Tuning a nanobody against a cyanobacterial AAA domain

The target is a protein from Cyanophyceae, annotated as containing an endonuclease GajA/Old nuclease/RecF-like AAA domain, and the sequence here may be just one domain of it. The binding site is mostly helical and mixes aromatic side chains with lysines and acidic residues.

Target sequence: MEKIEIKEFAGIKDITIEVKQINILIGPQASGKSIIAKLLYYFKNFIFEIMDAAEELKSVRDLNKEYQQKFKDYFPPSSWGNRNFSIRYYLNLDSIEISRKKPRLKLKHLT

Starting nanobody, 113 residues: QVQLVESGGGLVQPGRSLRLSCAASGYATVGFYTAWYRQAPGKQRELVASIRSSGRTNYADSVKGRFTISRDNGKNTVYLQMNSLKPEDTAVYYCNVPYGEYWGQGTQVTVSS

Modelled complex:
Amino acid sequence: MEKIEIKEFAGIKDITIEVKQINILIGPQASGKSIIAKLLYYFKNFIFEIMDAAEELKSVRDLNKEYQQKFKDYFPPSSWGNRNFSIRYYLNLDSIEISRKKPRLKLKHLT
Amino acid sequence: QVQLVESGGGLVQPGRSLRLSCAASGYATVGFYTAWYRQAPGKQRELVASIRSSGRTNYADSVKGRFTISRDNGKNTVYLQMNSLKPEDTAVYYCNVPYGEYWGQGTQVTVSS
Repeated sequence: MEKIEIKEFAGIKDITIEVKQINILIGPQASGKSIIAKLLYYFKNFIFEIMDAAEELKSVRDLNKEYQQKFKDYFPPSSWGNRNFSIRYYLNLDSIEISRKKPRLKLKHLT
Repeated sequence: QVQLVESGGGLVQPGRSLRLSCAASGYATVGFYTAWYRQAPGKQRELVASIRSSGRTNYADSVKGRFTISRDNGKNTVYLQMNSLKPEDTAVYYCNVPYGEYWGQGTQVTVSS
């Protein structure tokens, strides 16, 4: 099971999307879907690097801080909108949440 | 859309060098995990080098000390510097940004006398 929930981010008020075949949705006219595709790209990278860090017995905390900064780099703060937001990505029993309660950005991995 | 364009391949003599480039566009960024793979005729695609979001690199044993992966986040480009090339390095080289669904078209490297 793979889904993404987006609340109050980048012009999106509240949406939940089940991710079955996202690359089918990115076809020749994927305009308007680029935020969702970028979010999936961000979360899938984070999960990949969490799994890689666990195999090498490296700190996930440092990875968490790094990905908070990468979120700001990949999604400039000017694009977020003016409200607090939350985005939660689900993959089977795992979930990852990035949220903004001004001025803080938090990234959590929940099992 | 994600697009990866490899370049810099060619025909070279053993012992020479080549530098491959992979320019990413669309929503892809080389600031995350990026890798180079290669595939020789009749063989499976194999990992050659990778660079993580932290900048940490990893190399296949067959290329350690000869190949160097690097990136330029400003140009959204990843490089593979290939020194002391051997005939065994002959393959199509692919760059990959995460999840394997984003591959370039590849660039041919041929090392022959």

Residues are numbered sequentially along each chain, not by an antibody scheme. All structures and outcomes here come from computation, and none has been measured. Each mutant is made from, and compared with, the best design so far, called the baseline.

What does F32Y/Y33K/S53Y/P98V do to the starting nanobody? It is predicted to be severely damaging, with no reliable binding pose. In the baseline, CDR1's Phe32 nestles among the target's Tyr41, Tyr42, Tyr67 and Tyr74, while CDR2's Ser53 hydrogen-bonds to target Glu49 and Glu66. Larger residues may crowd either spot, but no single mutation can be blamed.

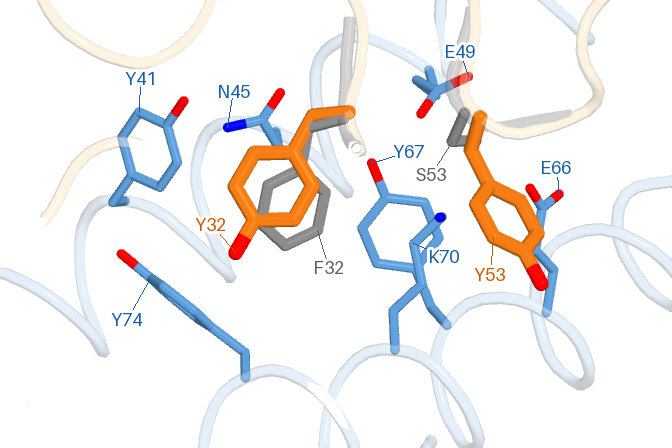
S53Y and F32Y overlaid on the baseline pose near target Tyr41, Glu49, Glu66 and Tyr74, with old side chains gray, new ones orange and target residues blue. Each close-up shows one of several predicted models, with close polar atoms joined by dashes; the text follows the consensus of the predictions, so the two can differ.

How does P98L/Y99H fare in CDR3? The predicted effect is positive, and this becomes the baseline. Leu98 lies against target Tyr41 and Lys44, where proline met Tyr41 and Asn45. His99 keeps tyrosine's contact with target Phe48 but loses its hydrogen bonds to the target backbone. Leucine's greater nonpolar reach may outweigh that loss, though the two mutations are not separated.

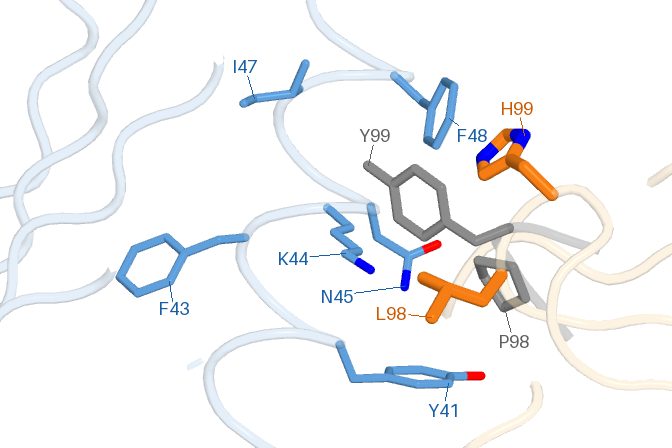
P98L and Y99H beside target Tyr41, Lys44, Asn45 and Phe48.

What about S53T in CDR2? It is predicted to be tolerated, with no real gain, so serine stays. Threonine keeps a hydroxyl and still bonds to target Glu49, trading a hydrogen bond with Glu66 for one with Tyr67.

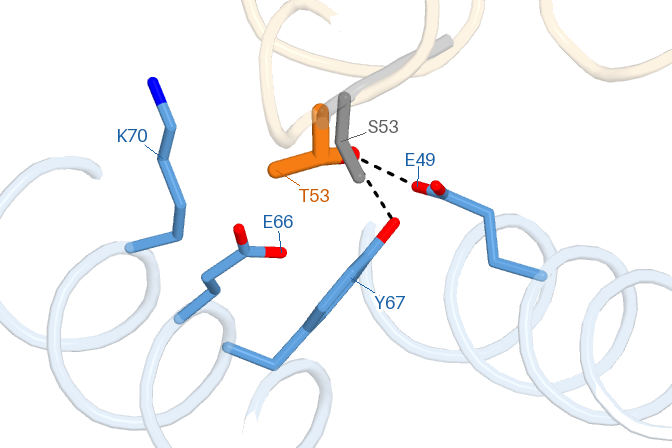
S53T among target Glu49, Glu66, Tyr67 and Lys70.

What happens with L98P/E101G? The mutant is a poorer predicted binder. Proline gives up leucine's packing on target Tyr41 and Lys44, and glycine removes the CDR3 salt bridge to that same lysine. Either loss could matter.

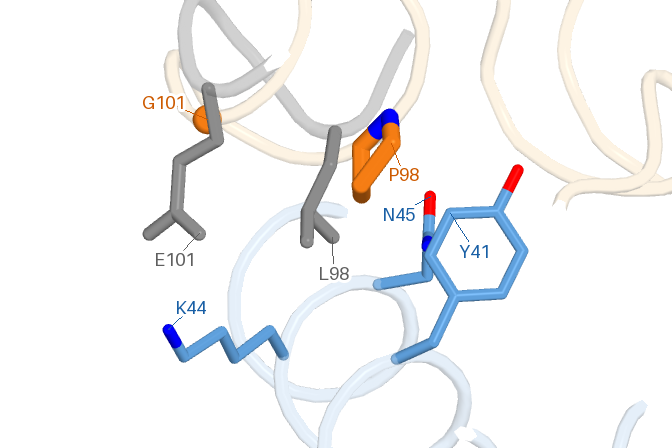
L98P and E101G near target Tyr41, Lys44 and Asn45.

How does the CDR1 mutation Y27W compare? It is expected to enhance affinity and is carried forward. Tryptophan rests on the same target residues, Ala37, Lys38 and Tyr41, and keeps the backbone hydrogen bond to Tyr74. Its broader ring probably covers this patch more fully.

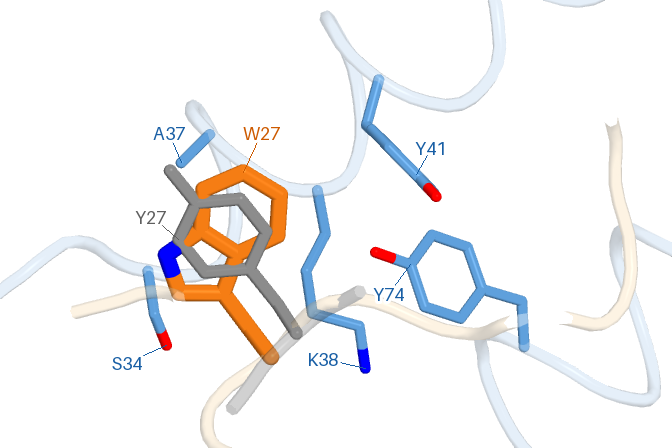
Y27W against target Ala37, Lys38, Tyr41 and Tyr74.

What comes of S54F in CDR2? The predicted effect is negative. Phenylalanine gains packing on target Leu63, Glu66 and Tyr67, but the hydrogen bonds to Glu66 from its own backbone and from neighboring Ser53 disappear. Covering a carboxylate while removing its partners is likely a poor trade.

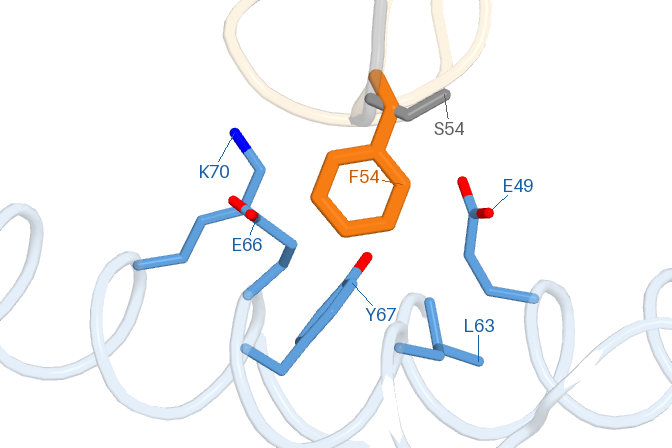
S54F near target Leu63, Glu66 and Tyr67.

Where does W27Y/Y33S/L98R/H99Y land? It is a far poorer predicted binder, and no dependable pose emerges. The nanobody gives up Trp27 and puts a positive charge where Leu98 lay against target Lys44. Repulsion is plausible, but the cause is unresolved.

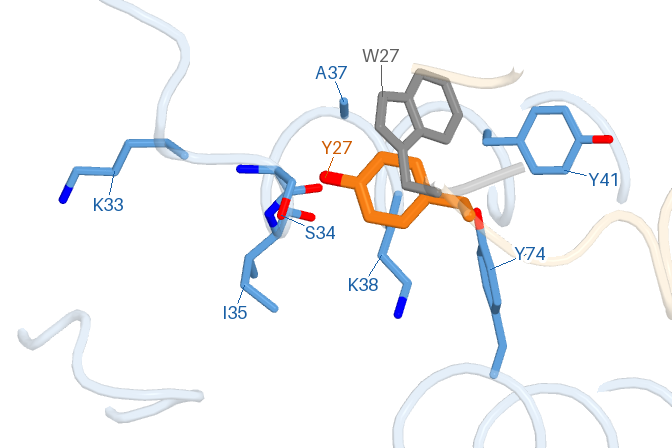
W27Y overlaid on the baseline pose beside target Ala37, Lys38 and Tyr41.

What does Y33R do in CDR1? The predicted effect is neutral, and the baseline stands. Tyrosine only grazes target Asn45. Arginine also approaches the acidic Glu49 and Asp52 but forms no steady salt bridge, which suggests a peripheral position.

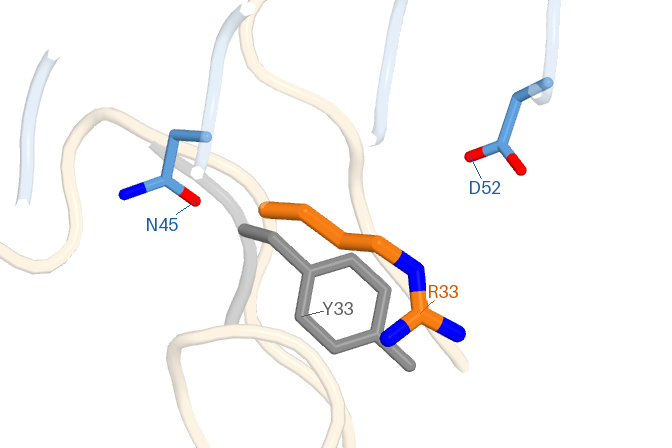
Y33R near target Asn45 and Asp52.

And L98F? It is expected to reduce affinity sharply. Phenylalanine touches target Tyr41 and Lys44 just as leucine does, while the nanobody's Glu101 loses its salt bridge to Lys44. The contacts hardly explain so large a drop, but the rigid ring may fit badly.

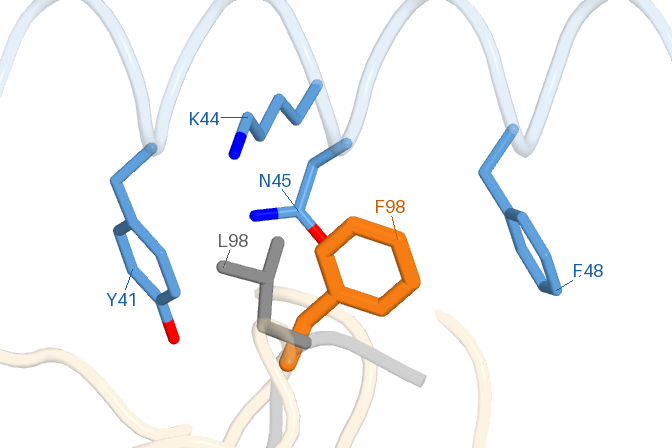
L98F beside target Tyr41, Lys44 and Phe48.

How does F32H/Y33P/L98M/E101D turn out? It is predicted to be highly damaging, with no convincing placement on the target. Histidine brings polarity to Phe32's aromatic niche, proline constrains the adjoining backbone, and both CDR3 partners of target Lys44 change. Any of these could contribute.

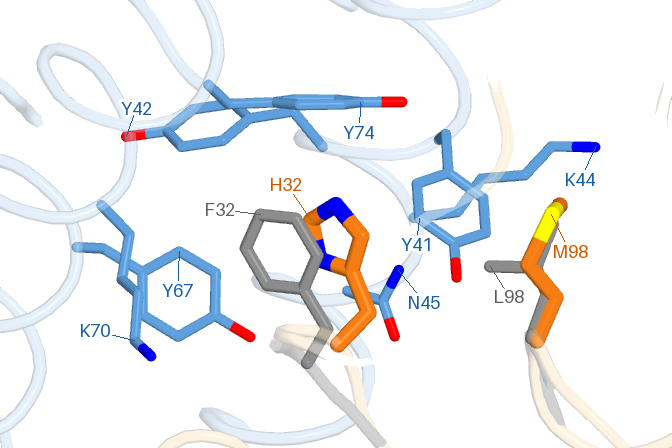
F32H and L98M overlaid on the baseline pose near target Tyr41, Lys44, Tyr67 and Tyr74.

What is the result of F32Y/R52P/V97R/L98Y? The predicted effect is strongly negative, again without a trustworthy pose. Proline cannot make Arg52's salt bridge to target Asp52, and the nanobody's nonpolar Phe32, Val97 and Leu98 all become bulkier and more polar. Since they all touch target Tyr41, crowding there is a reasonable guess.

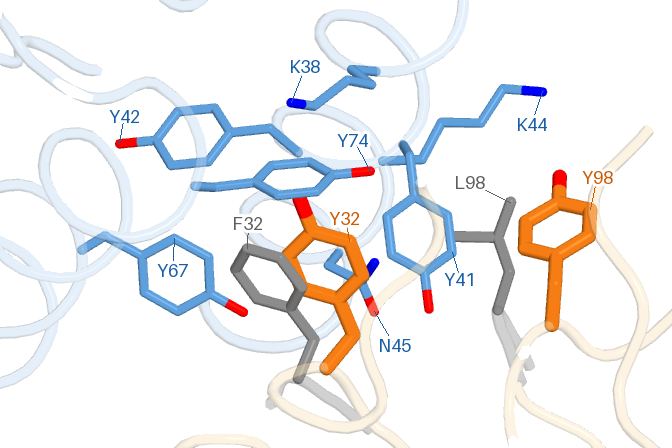
F32Y and L98Y overlaid on the baseline pose around target Tyr41, Tyr42 and Lys44.

What about G31A/S53N/S54R/L98F? This is a much poorer predicted binder. Asn53 hydrogen-bonds to target Glu66 and Lys70, and Arg54 forms a salt bridge with Glu66, but Ala31 loses glycine's backbone bond to Lys70. L98F alone causes a large drop, so the other mutations are hard to judge.

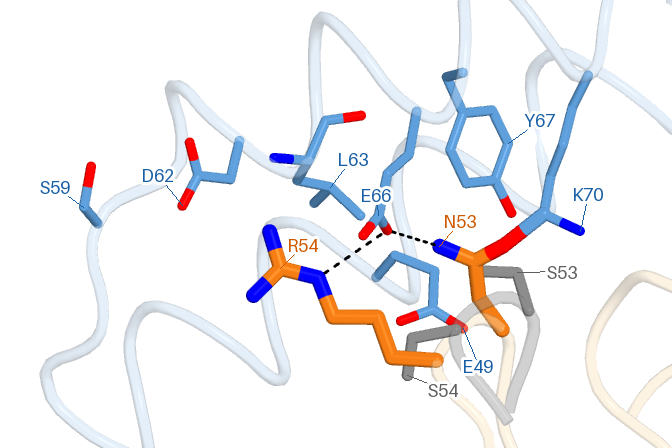
S53N and S54R near target Glu49, Glu66, Tyr67 and Lys70.

How does A28V/T29S/G31S/Y33R play out in CDR1? It is predicted to be advantageous and becomes the baseline. Ser31 keeps the backbone bond to target Lys70 and adds a side-chain one. Ser29 preserves threonine's contacts with target Tyr41 and Tyr74, Val28 and Arg33 touch only lightly, and Leu98 now reaches target Phe48. The added hydrogen bond is an appealing explanation, but it is not isolated.

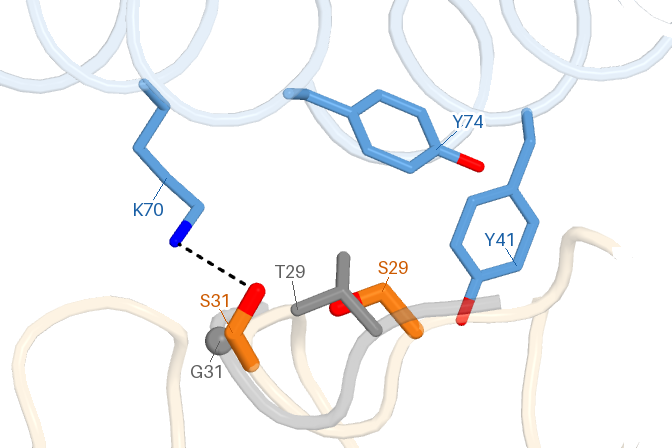
T29S and G31S beside target Tyr41, Lys70 and Tyr74.

What does F32L/R33Y bring? The mutant is expected to reduce affinity. Leu32 still meets target Tyr41 and Tyr67 but no longer reaches Tyr42 or Tyr74. Since tyrosine and arginine at nanobody position 33 were about equal earlier, the lost aromatic ring at 32 is the likelier cause.

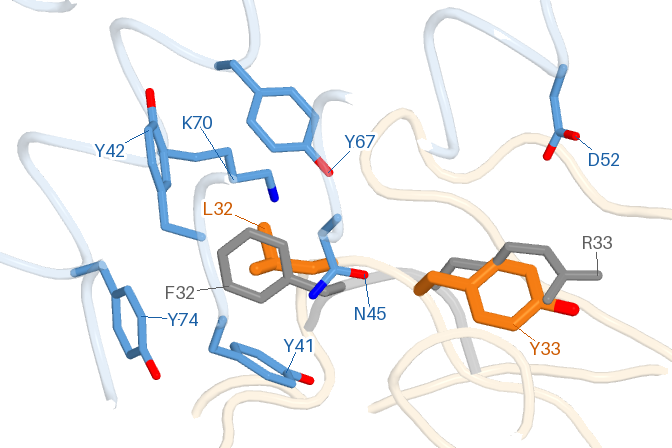
F32L and R33Y near target Tyr41, Tyr42, Asp52 and Tyr74.

How about W27Y/V28A/S31G/L98I? The predicted effect is negative. Tyr27 misses target Ile26, which tryptophan reaches in this baseline, and Gly31 has no side chain to bond with target Lys70. Ala28 packs against target Tyr41 and Ile98 retains leucine's partners, so suspicion falls mainly on positions 27 and 31.

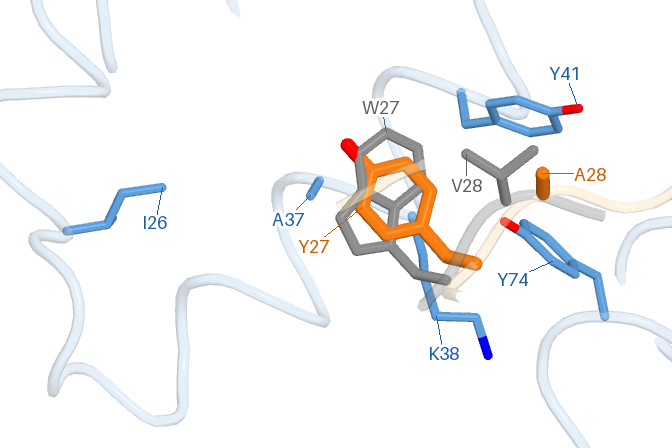
W27Y and V28A beside target Ile26, Ala37, Lys38 and Tyr41.

What does E101G do by itself? It is predicted to be tolerated, and the baseline is unchanged. Both the salt bridge to target Lys44 and the packing on Phe48 vanish at no clear cost. This hints that proline drove the earlier L98P/E101G result, and that losing this bridge does not explain L98F.

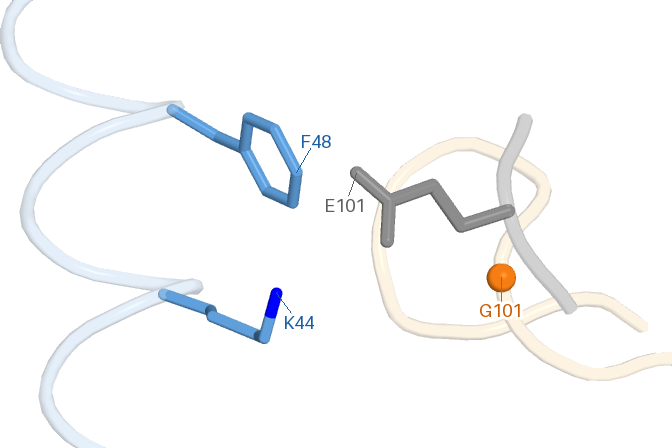
E101G near target Lys44 and Phe48.

Where does S29Y/R56H/V97T/Y102W end up? It is a poorer predicted binder, despite new contacts. Trp102 settles against target Ile26, Gly27 and Pro28, Thr97 adds a hydrogen bond to target Tyr41, and Tyr29 keeps serine's partners. His56 loses arginine's salt bridge to target Glu56, although Arg33 gains one to Asp52. The contacts do not identify a culprit.

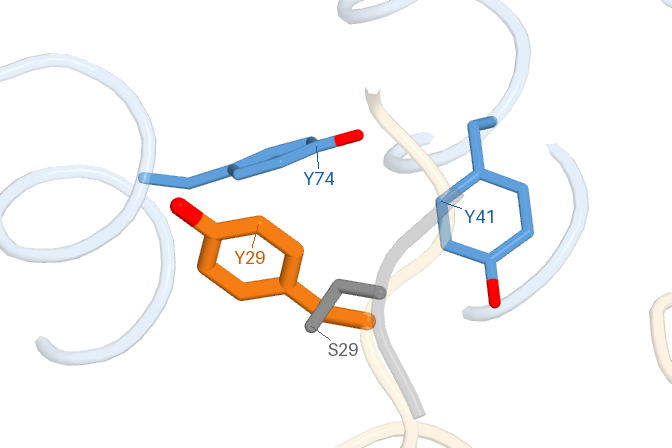
S29Y beside target Tyr41 and Tyr74.

What follows from W27G/V28I/S29G/E101Q? It is expected to reduce affinity greatly. The glycines keep their backbone bonds to target Tyr74 and Tyr41 but lose their side-chain packing, and Ile28 leaning on Tyr41 does not compensate. Gln101 drops a salt bridge that already looks dispensable, so losing the tryptophan and loosening CDR1 are likelier causes.

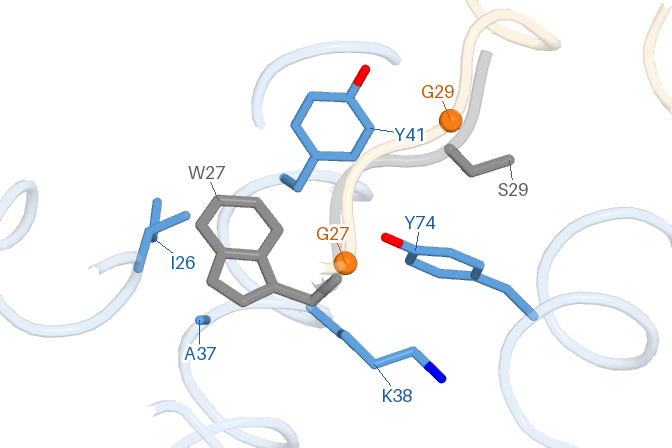
W27G and S29G near target Ile26, Ala37, Lys38, Tyr41 and Tyr74.

What happens with F32L/L98P? The pair is predicted to be very damaging and yields no credible pose. Each mutation has appeared in a poorer mutant that still docked. Together they may strip too much packing from around target Tyr41, which both Phe32 and Leu98 touch.

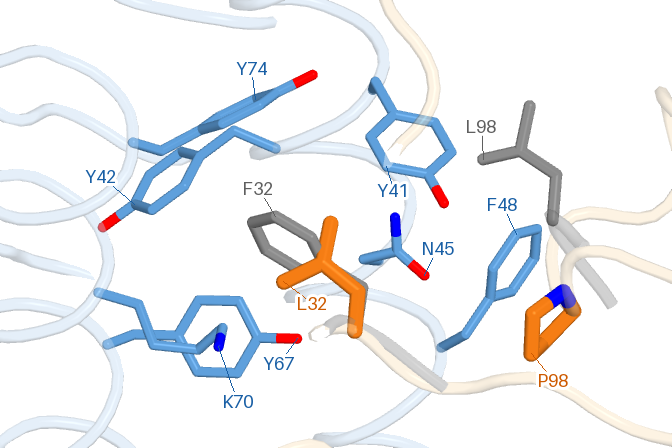
F32L and L98P overlaid on the baseline pose around target Tyr41, Tyr42, Phe48 and Tyr74.

The best design overall carries Y27W/A28V/T29S/G31S/Y33R/P98L/Y99H. It is a far better predicted binder than the starting nanobody, although confidence in its modelled interface is only moderate.

Final sequence: QVQLVESGGGLVQPGRSLRLSCAASGWVSVSFRTAWYRQAPGKQRELVASIRSSGRTNYADSVKGRFTISRDNGKNTVYLQMNSLKPEDTAVYYCNVLHGEYWGQGTQVTVSS

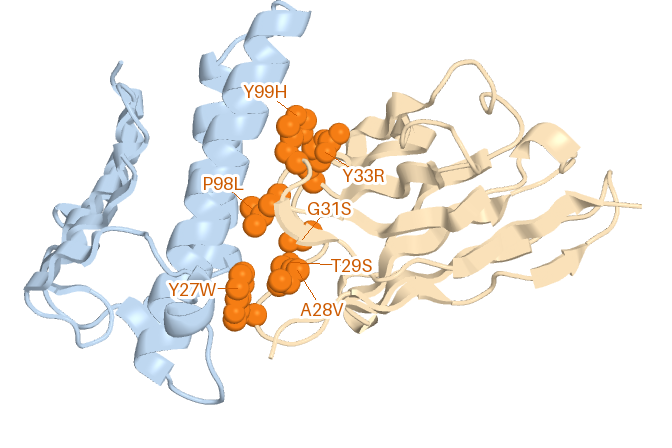
The final complex, with the target pale blue, the nanobody pale orange and side chains that differ from the start as orange spheres.

The predictions favor well-fitted nonpolar packing around target Tyr41. On the nanobody, that means tryptophan at 27 over target Ala37 and Lys38, phenylalanine at 32 among the target's tyrosines, and leucine at 98 across target Tyr41, Lys44 and Phe48. The best design also keeps Val97 on that tyrosine and His99 on that phenylalanine, though neither is tested alone.

Around this core, the predictions favor small hydroxyl side chains: serine at nanobody position 31 toward target Lys70, and serine or threonine at 53 and serine at 54 by target Glu49 and Glu66. The nanobody's Arg52 and Arg56 pair with target Glu56, while positions 33 and 101 look more forgiving. The changes to avoid are phenylalanine at 54 or 98 and, on the evidence of combined mutants, proline at 98, glycine at 27 and replacing Phe32.